# Mutational analysis of a nanobody interface with a DUF5666 protein

The target was a DUF5666 domain-containing protein from Flavobacteriales.

Target sequence: MKYLFLLITLCCFGIGQSQESNIYSKFKTGKFSYEGNSGKVEIIRTEKKNIEIFNNGKSKLINEIKWINDSTYILTHKKSINASGCLDKGDWVKSTIIKVDGNSYTIKAISNKCGEGQTVIHKTE

Starting nanobody, numbered sequentially along the chain: QVQLQESGGGLVQAGGSLRLSCAASGNIISRSSMGWYRQAPGKEREFVAAILRTGETRYADSVKGRFTISRDNAKNTVYLQMNSLKPEDTAVYYCASMFYNYWGQGTQVTVSS

Co-folded model of the target and the binder:
Amino acid sequence: MKYLFLLITLCCFGIGQSQESNIYSKFKTGKFSYEGNSGKVEIIRTEKKNIEIFNNGKSKLINEIKWINDSTYILTHKKSINASGCLDKGDWVKSTIIKVDGNSYTIKAISNKCGEGQTVIHKTE
Amino acid sequence: QVQLQESGGGLVQAGGSLRLSCAASGNIISRSSMGWYRQAPGKEREFVAAILRTGETRYADSVKGRFTISRDNAKNTVYLQMNSLKPEDTAVYYCASMFYNYWGQGTQVTVSS
Repeated sequence: MKYLFLLITLCCFGIGQSQESNIYSKFKTGKFSYEGNSGKVEIIRTEKKNIEIFNNGKSKLINEIKWINDSTYILTHKKSINASGCLDKGDWVKSTIIKVDGNSYTIKAISNKCGEGQTVIHKTE
Repeated sequence: QVQLQESGGGLVQAGGSLRLSCAASGNIISRSSMGWYRQAPGKEREFVAAILRTGETRYADSVKGRFTISRDNAKNTVYLQMNSLKPEDTAVYYCASMFYNYWGQGTQVTVSS
């Protein structure tokens, strides 16, 4: 009868105890911007979505986002609104952060449809 | 570092044709989806045409059937063949990588009536 107490404490306290933070953590969610081919592109990023907004709000690229490690995420394209691009539904962009500078990061990206590219993305919120 | 340089612009009468060229330093043309954009005075820059890395082409509705985009990987060059030109095609034309901020200086196309 002396061991019942230990079993209860181990079961109740395992969840949510650790929180990982690193130089990339602030880029997981928020609002961002970069200069695109047709002007400034705004990004709204949640845990599951990455929505690019441009053309004075008239155009959107709606993607899922999945981080596969601390510095690399995959965008999977779901829908375009008033946009002509290289991505169809299900196409992907794999993005690797290669430099962090304050609230900005340099990304190197590859895609099954769009080829490869590099740009600086700025966190705005 | 990648540089894109447009050429082949000029003055042409309505109904005429021009061929724009975009030469790149580096391998970007063969490794990326490439596009042409244009900006008329007082207007926002707009999409004209794209050639995807796969070879698939895409066009704005306003130029379909009149413009043809192509790529020559051996010359590291993208072309825009513009036929049946209209005064509303008057703009500065820019070559760009469709992936982020690689683009050229632009070439002026002026279509007179």

All structures and binding outcomes here are predictions, with no experimental measurements behind them.

## CDR2, CDR3 and the target loops

The first round introduced R53I in CDR2, where Arg53 only grazed the target loop spanning Ser111 to Gly115. The mutation was predicted to be advantageous and entered the parent sequence, the running best design. Ile53 packed against target Lys113, Cys114 and Gly115, probably fitting this surface more closely while removing a positive charge near the lysine.

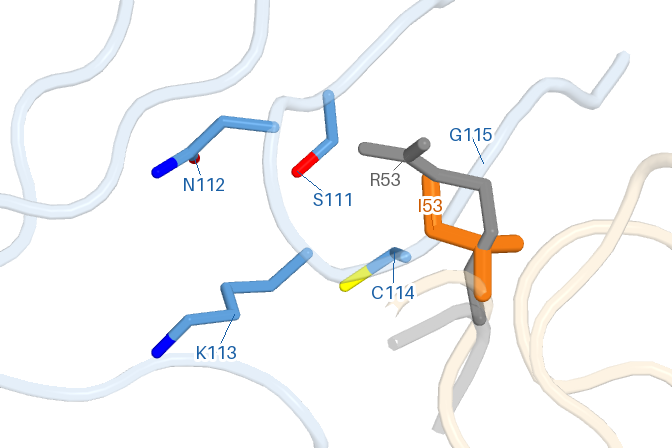
R53I beside target Lys113, Cys114 and Gly115, with the old side chain gray, the new one orange and target residues blue. Dashes in these pictures mark polar contacts in a single prediction; the discussion ignores those that don't recur across predictions.

Next, M98V replaced a CDR3 methionine that rested on target Gly85 and Cys86. The modelled interaction got weaker. Val98 made a backbone hydrogen bond to target Asn37 but lost the methionine's packing, presumably for lack of reach.

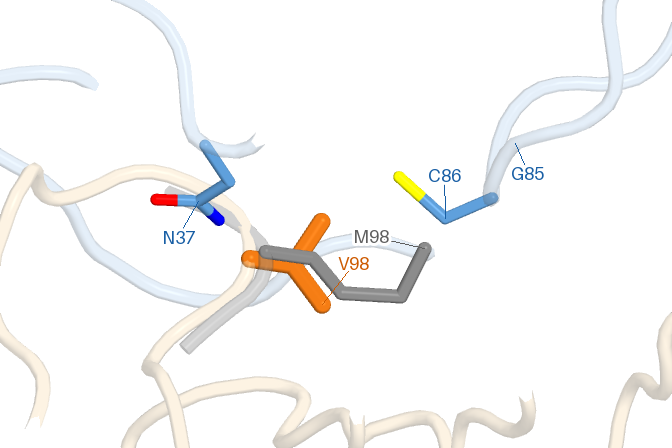
M98V with target Asn37, Gly85 and Cys86.

L52R altered the CDR2 leucine lying against target Cys86. It ranked lower than the parent sequence. Arg52 gained a salt bridge to target Asp88 and a hydrogen bond to the Cys86 backbone, but these may not have repaid the lost hydrophobic contact and the closeness of the positively charged Lys113.

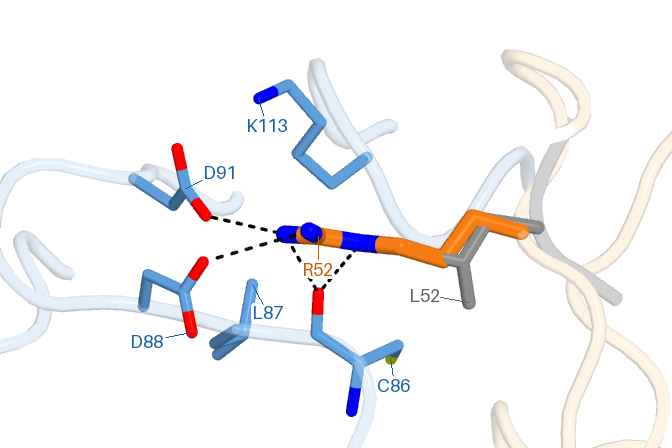
L52R with target Cys86, Asp88 and Lys113.

Round 4 combined R31L/F99R/Y100T. Arg31 had formed a salt bridge with target Glu116, Phe99 had covered a patch including Val93, Ala109 and Cys114, and Tyr100 had lain on Gly117 and Gln118. The combination was predicted to be severely damaging. The pose shifted, Leu31 and Thr100 hardly reached the target, and Arg99 paired with target Glu52 while retaining only Cys114 from the old patch. No single mutation could be blamed.

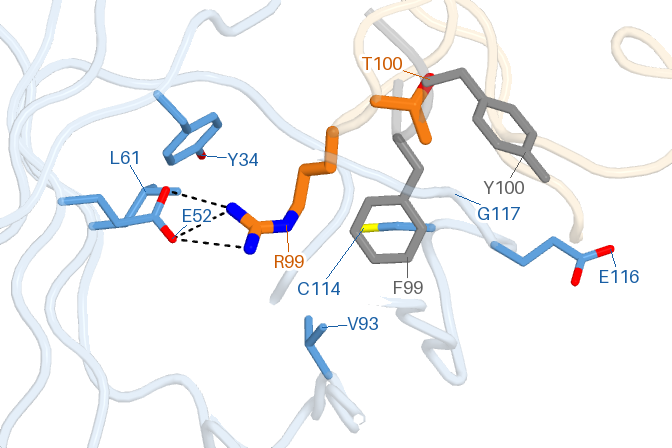
F99R and Y100T with target Glu52, Val93, Cys114 and Gly117.

R31K/I53Y/F99N again changed the partner of target Glu116 and the ring over Val93 and Ala109, together with the isoleucine on Lys113. The calculation strongly disfavored it. Tyr53 kept the isoleucine's contacts, but Lys31 lost the salt bridge, and Asn99 traded most of the ring's packing for hydrogen bonds to the target backbone. Either loss could have contributed.

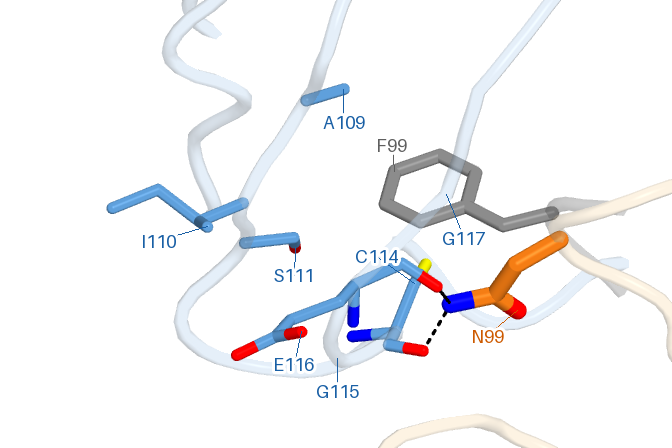
F99N with target Ala109, Cys114 and Glu116.

With M98H, a ring replaced the methionine on target Gly85 and Cys86. This was predicted to destabilize the complex. His98 touched Cys86 and Cys114 but left Gly85, and binder Ser33 lost its hydrogen bond to target Lys113. A flexible, nonpolar chain seemed to suit this space better.

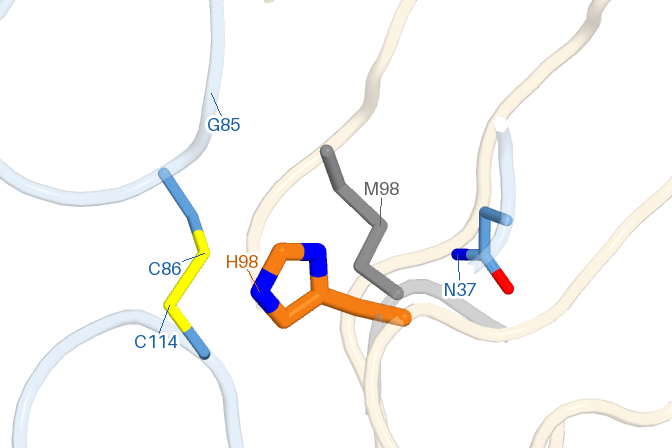
M98H with target Gly85, Cys86 and Cys114.

Round 7 tested T54N/R58W/Y100H. Thr54 had scarcely met the target, whereas Arg58 had bonded to the Gly85 backbone and paired with Asp88, and Tyr100 had packed on Gly117 and Gln118. The variant ranked far lower. No reliable binding arrangement emerged, so its contacts could not be interpreted.

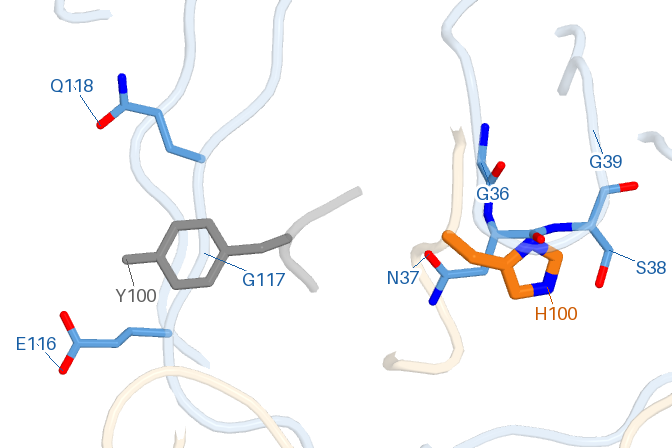
Y100H, laid onto the earlier design's pose, near target Asn37, Gly117 and Gln118.

I53W enlarged the side chain resting on target Lys113 through Gly115. The calculation disfavored it. Trp53 retained that packing and added a hydrogen bond to the Asn112 backbone, so the contacts did not explain the result.

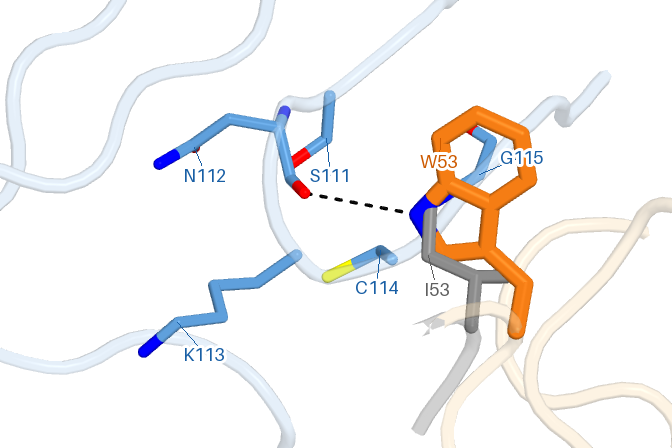
I53W with target Asn112, Lys113, Cys114 and Gly115.

R58L removed the arginine that engaged target Gly85 and Asp88 while sitting near Lys113. The modelled interaction weakened. Leu58 only brushed Gly85, suggesting that the salt bridge and hydrogen bond had outweighed any repulsion from the lysine.

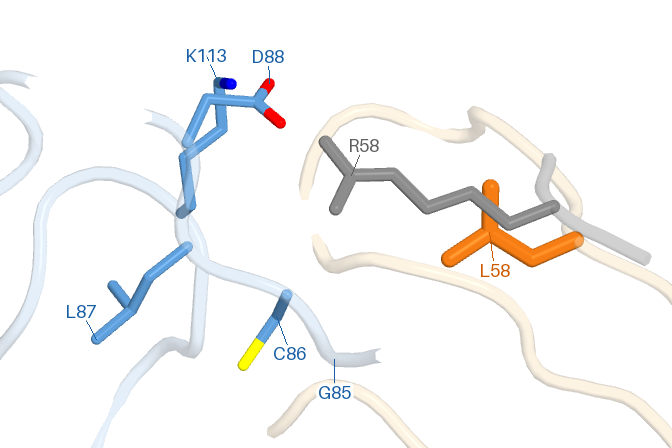
R58L with target Gly85, Asp88 and Lys113.

## Contacts around target Glu116 and Asn37

Round 10 brought S32I/T54D/N101G. Ser32 and Asn101 had hydrogen-bonded to the backbones of target Glu116 and Glu35, respectively, while Thr54 lay at the edge of the interface. The set was predicted to stabilize the complex, and all three mutations joined the parent sequence. Ile32 packed on Glu116, Gly101 made a backbone hydrogen bond to target Asn37, and binder Glu56 gained a salt bridge to Lys113, which Asp54 hardly touched. Glycine may have let CDR3 settle differently, but the individual contributions were not separated.

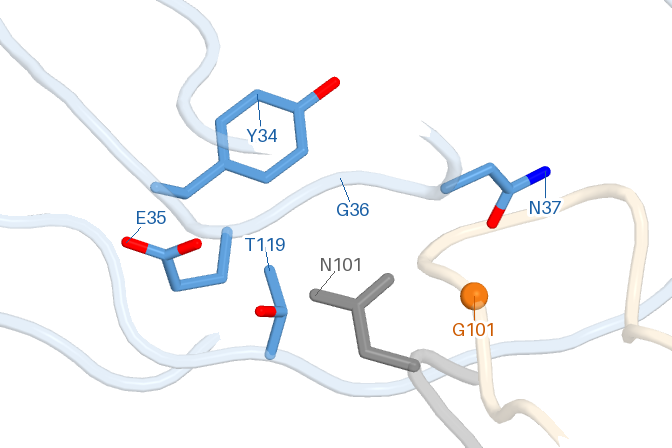
N101G with target Glu35, Gly36 and Asn37.

R31L was then examined alone, removing the arginine that packed and paired with target Glu116. It was predicted to be damaging. Leu31 made only marginal contact and the pose moved, consistent with the arginine anchoring CDR1.

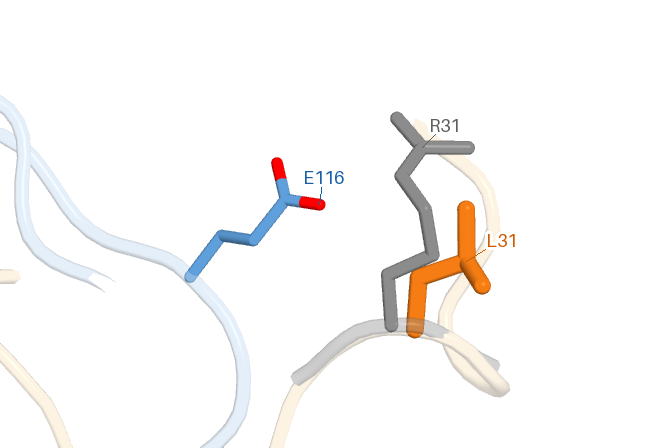
R31L with target Glu116.

R31K/L52Y/M98R changed that same arginine and both hydrophobic residues on target Cys86. This variant ranked lower. Tyr52 and Arg98 still touched Cys86 and added hydrogen bonds to the target backbone, but Lys31 again formed no salt bridge and binder Phe47 left target Ser84. The new bonds apparently did not offset the losses.

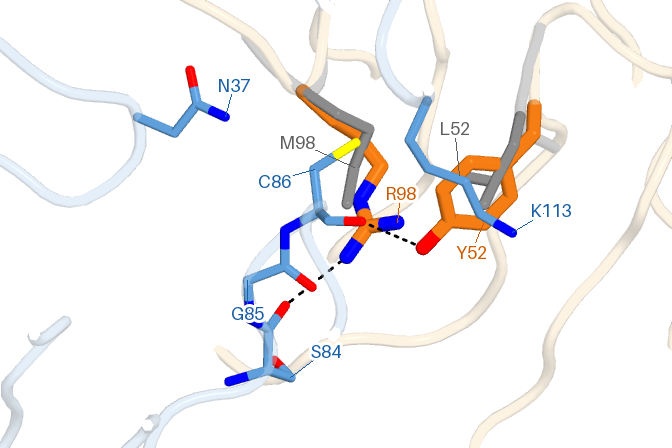
M98R and L52Y with target Ser84, Gly85, Cys86 and Lys113.

## The target strands and the Asp88 loop

Y100K replaced a tyrosine that by now spread across target Tyr34, Ile107, Ala109, Gly117 and Thr119. The modelled interaction became weaker. Lys100 kept only Tyr34 and Thr119, probably because a narrow, charged chain covered these largely nonpolar strands less well than a ring.

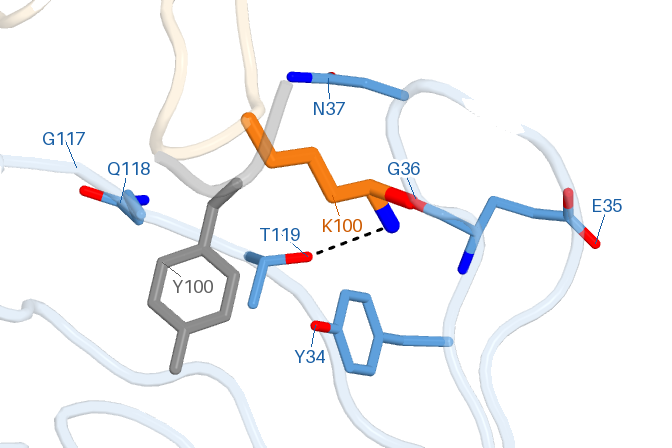
Y100K with target Tyr34, Gly117 and Thr119.

F99L altered the neighboring phenylalanine, which contacted target Val93, Ala109 to Ser111, and Cys114 to Gly117. The calculation favored it, and it was carried into the parent sequence. Leu99 touched fewer residues but retained Val93, Ala109, Ile110, Cys114 and Glu116. The patch therefore appeared to need hydrophobic character rather than aromaticity, and leucine may have fitted it more easily.

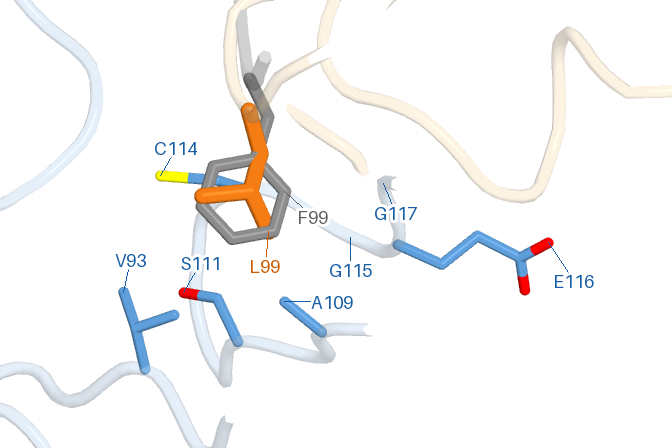
F99L with target Val93, Ala109, Cys114 and Glu116.

Round 15 introduced S33R/L52M/L99R. Ser33 had hydrogen-bonded to target Lys113 and Cys114, Leu52 had rested on Cys86, and Leu99 had occupied the hydrophobic patch. The variant was predicted to be highly damaging. No dependable pose was obtained; two long, charged side chains in closely packed positions were a plausible but unproven cause.

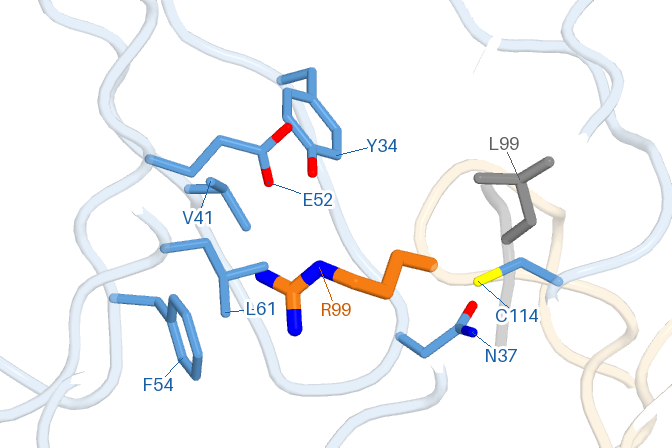
L99R with target Tyr34, Glu52 and Cys114.

R58Q put a neutral, polar residue in place of the arginine bound to target Gly85 and Asp88. The modelled interaction got much weaker. Gln58 preserved the Gly85 hydrogen bond but not the salt bridge, and binder Ile32 and Phe47 lost their packing. As with leucine, the missing charge pair was a likely cause, although it did not explain why glutamine fared worse.

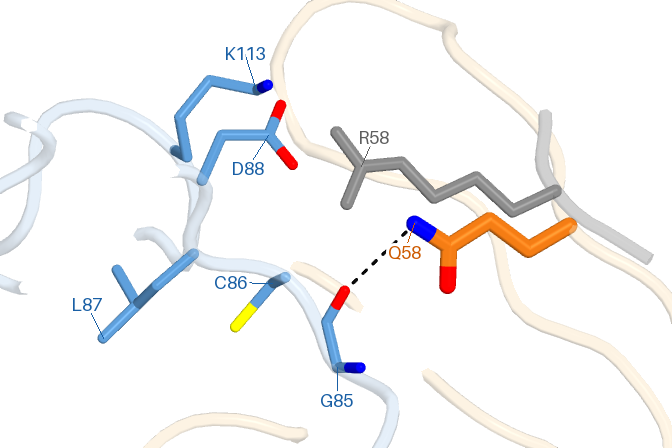
R58Q with target Gly85, Asp88 and Lys113.

L99N exchanged the leucine on target Val93, Ala109 and Ile110 for a polar residue of similar size. It was predicted to destabilize the complex. Asn99 bonded to the Gly115 backbone but left all three nonpolar residues, supporting a preference for hydrophobic packing here.

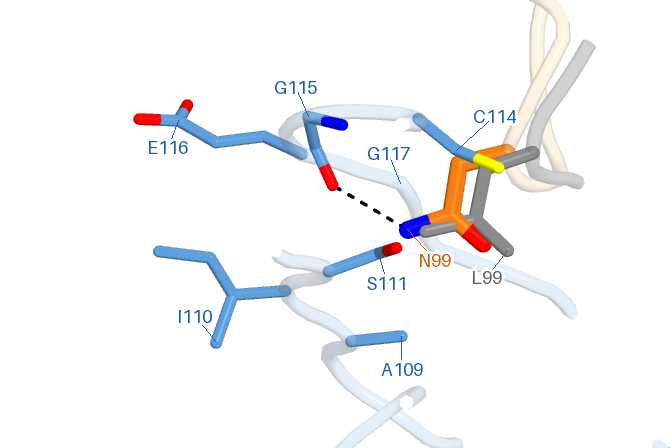
L99N with target Ala109, Ile110, Gly115 and Glu116.

## The resulting interface

The best design carried S32I/R53I/T54D/F99L/N101G. It ranked far higher than the starting nanobody, and its interface was predicted with confidence.

Final sequence: QVQLQESGGGLVQAGGSLRLSCAASGNIISRISMGWYRQAPGKEREFVAAILIDGETRYADSVKGRFTISRDNAKNTVYLQMNSLKPEDTAVYYCASMLYGYWGQGTQVTVSS

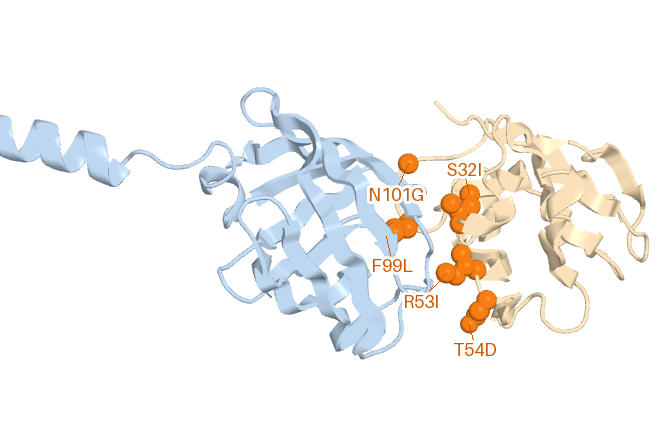
The final complex, with the target pale blue, the binder pale orange and side chains that differ from the start shown as orange spheres.

The predictions favored a hydrophobic CDR3 supported by two salt bridges. Binder position 99 was best served by leucine against target Val93, Ala109 and Ile110, and position 100 by tyrosine across Tyr34, Ile107 and their neighbors. Met98 and Leu52 covered target Cys86, while isoleucine at 53 suited the Lys113 loop better than arginine or tryptophan. Arginine was preferred at both 31 and 58, paired with target Glu116 and Asp88, respectively.

Ile32, Asp54 and Gly101 were favored only as a group. Binder Ser33 held the target backbone at Lys113 and Cys114, and framework residues Tyr37, Arg45 and Trp103 met target Asn37, although none of these was tested alone.

The calculations argued against removing either arginine, placing polar or charged side chains on the hydrophobic patches, or shortening the residue at 98. Additional hydrogen bonds did not reliably compensate for lost packing or a lost salt bridge.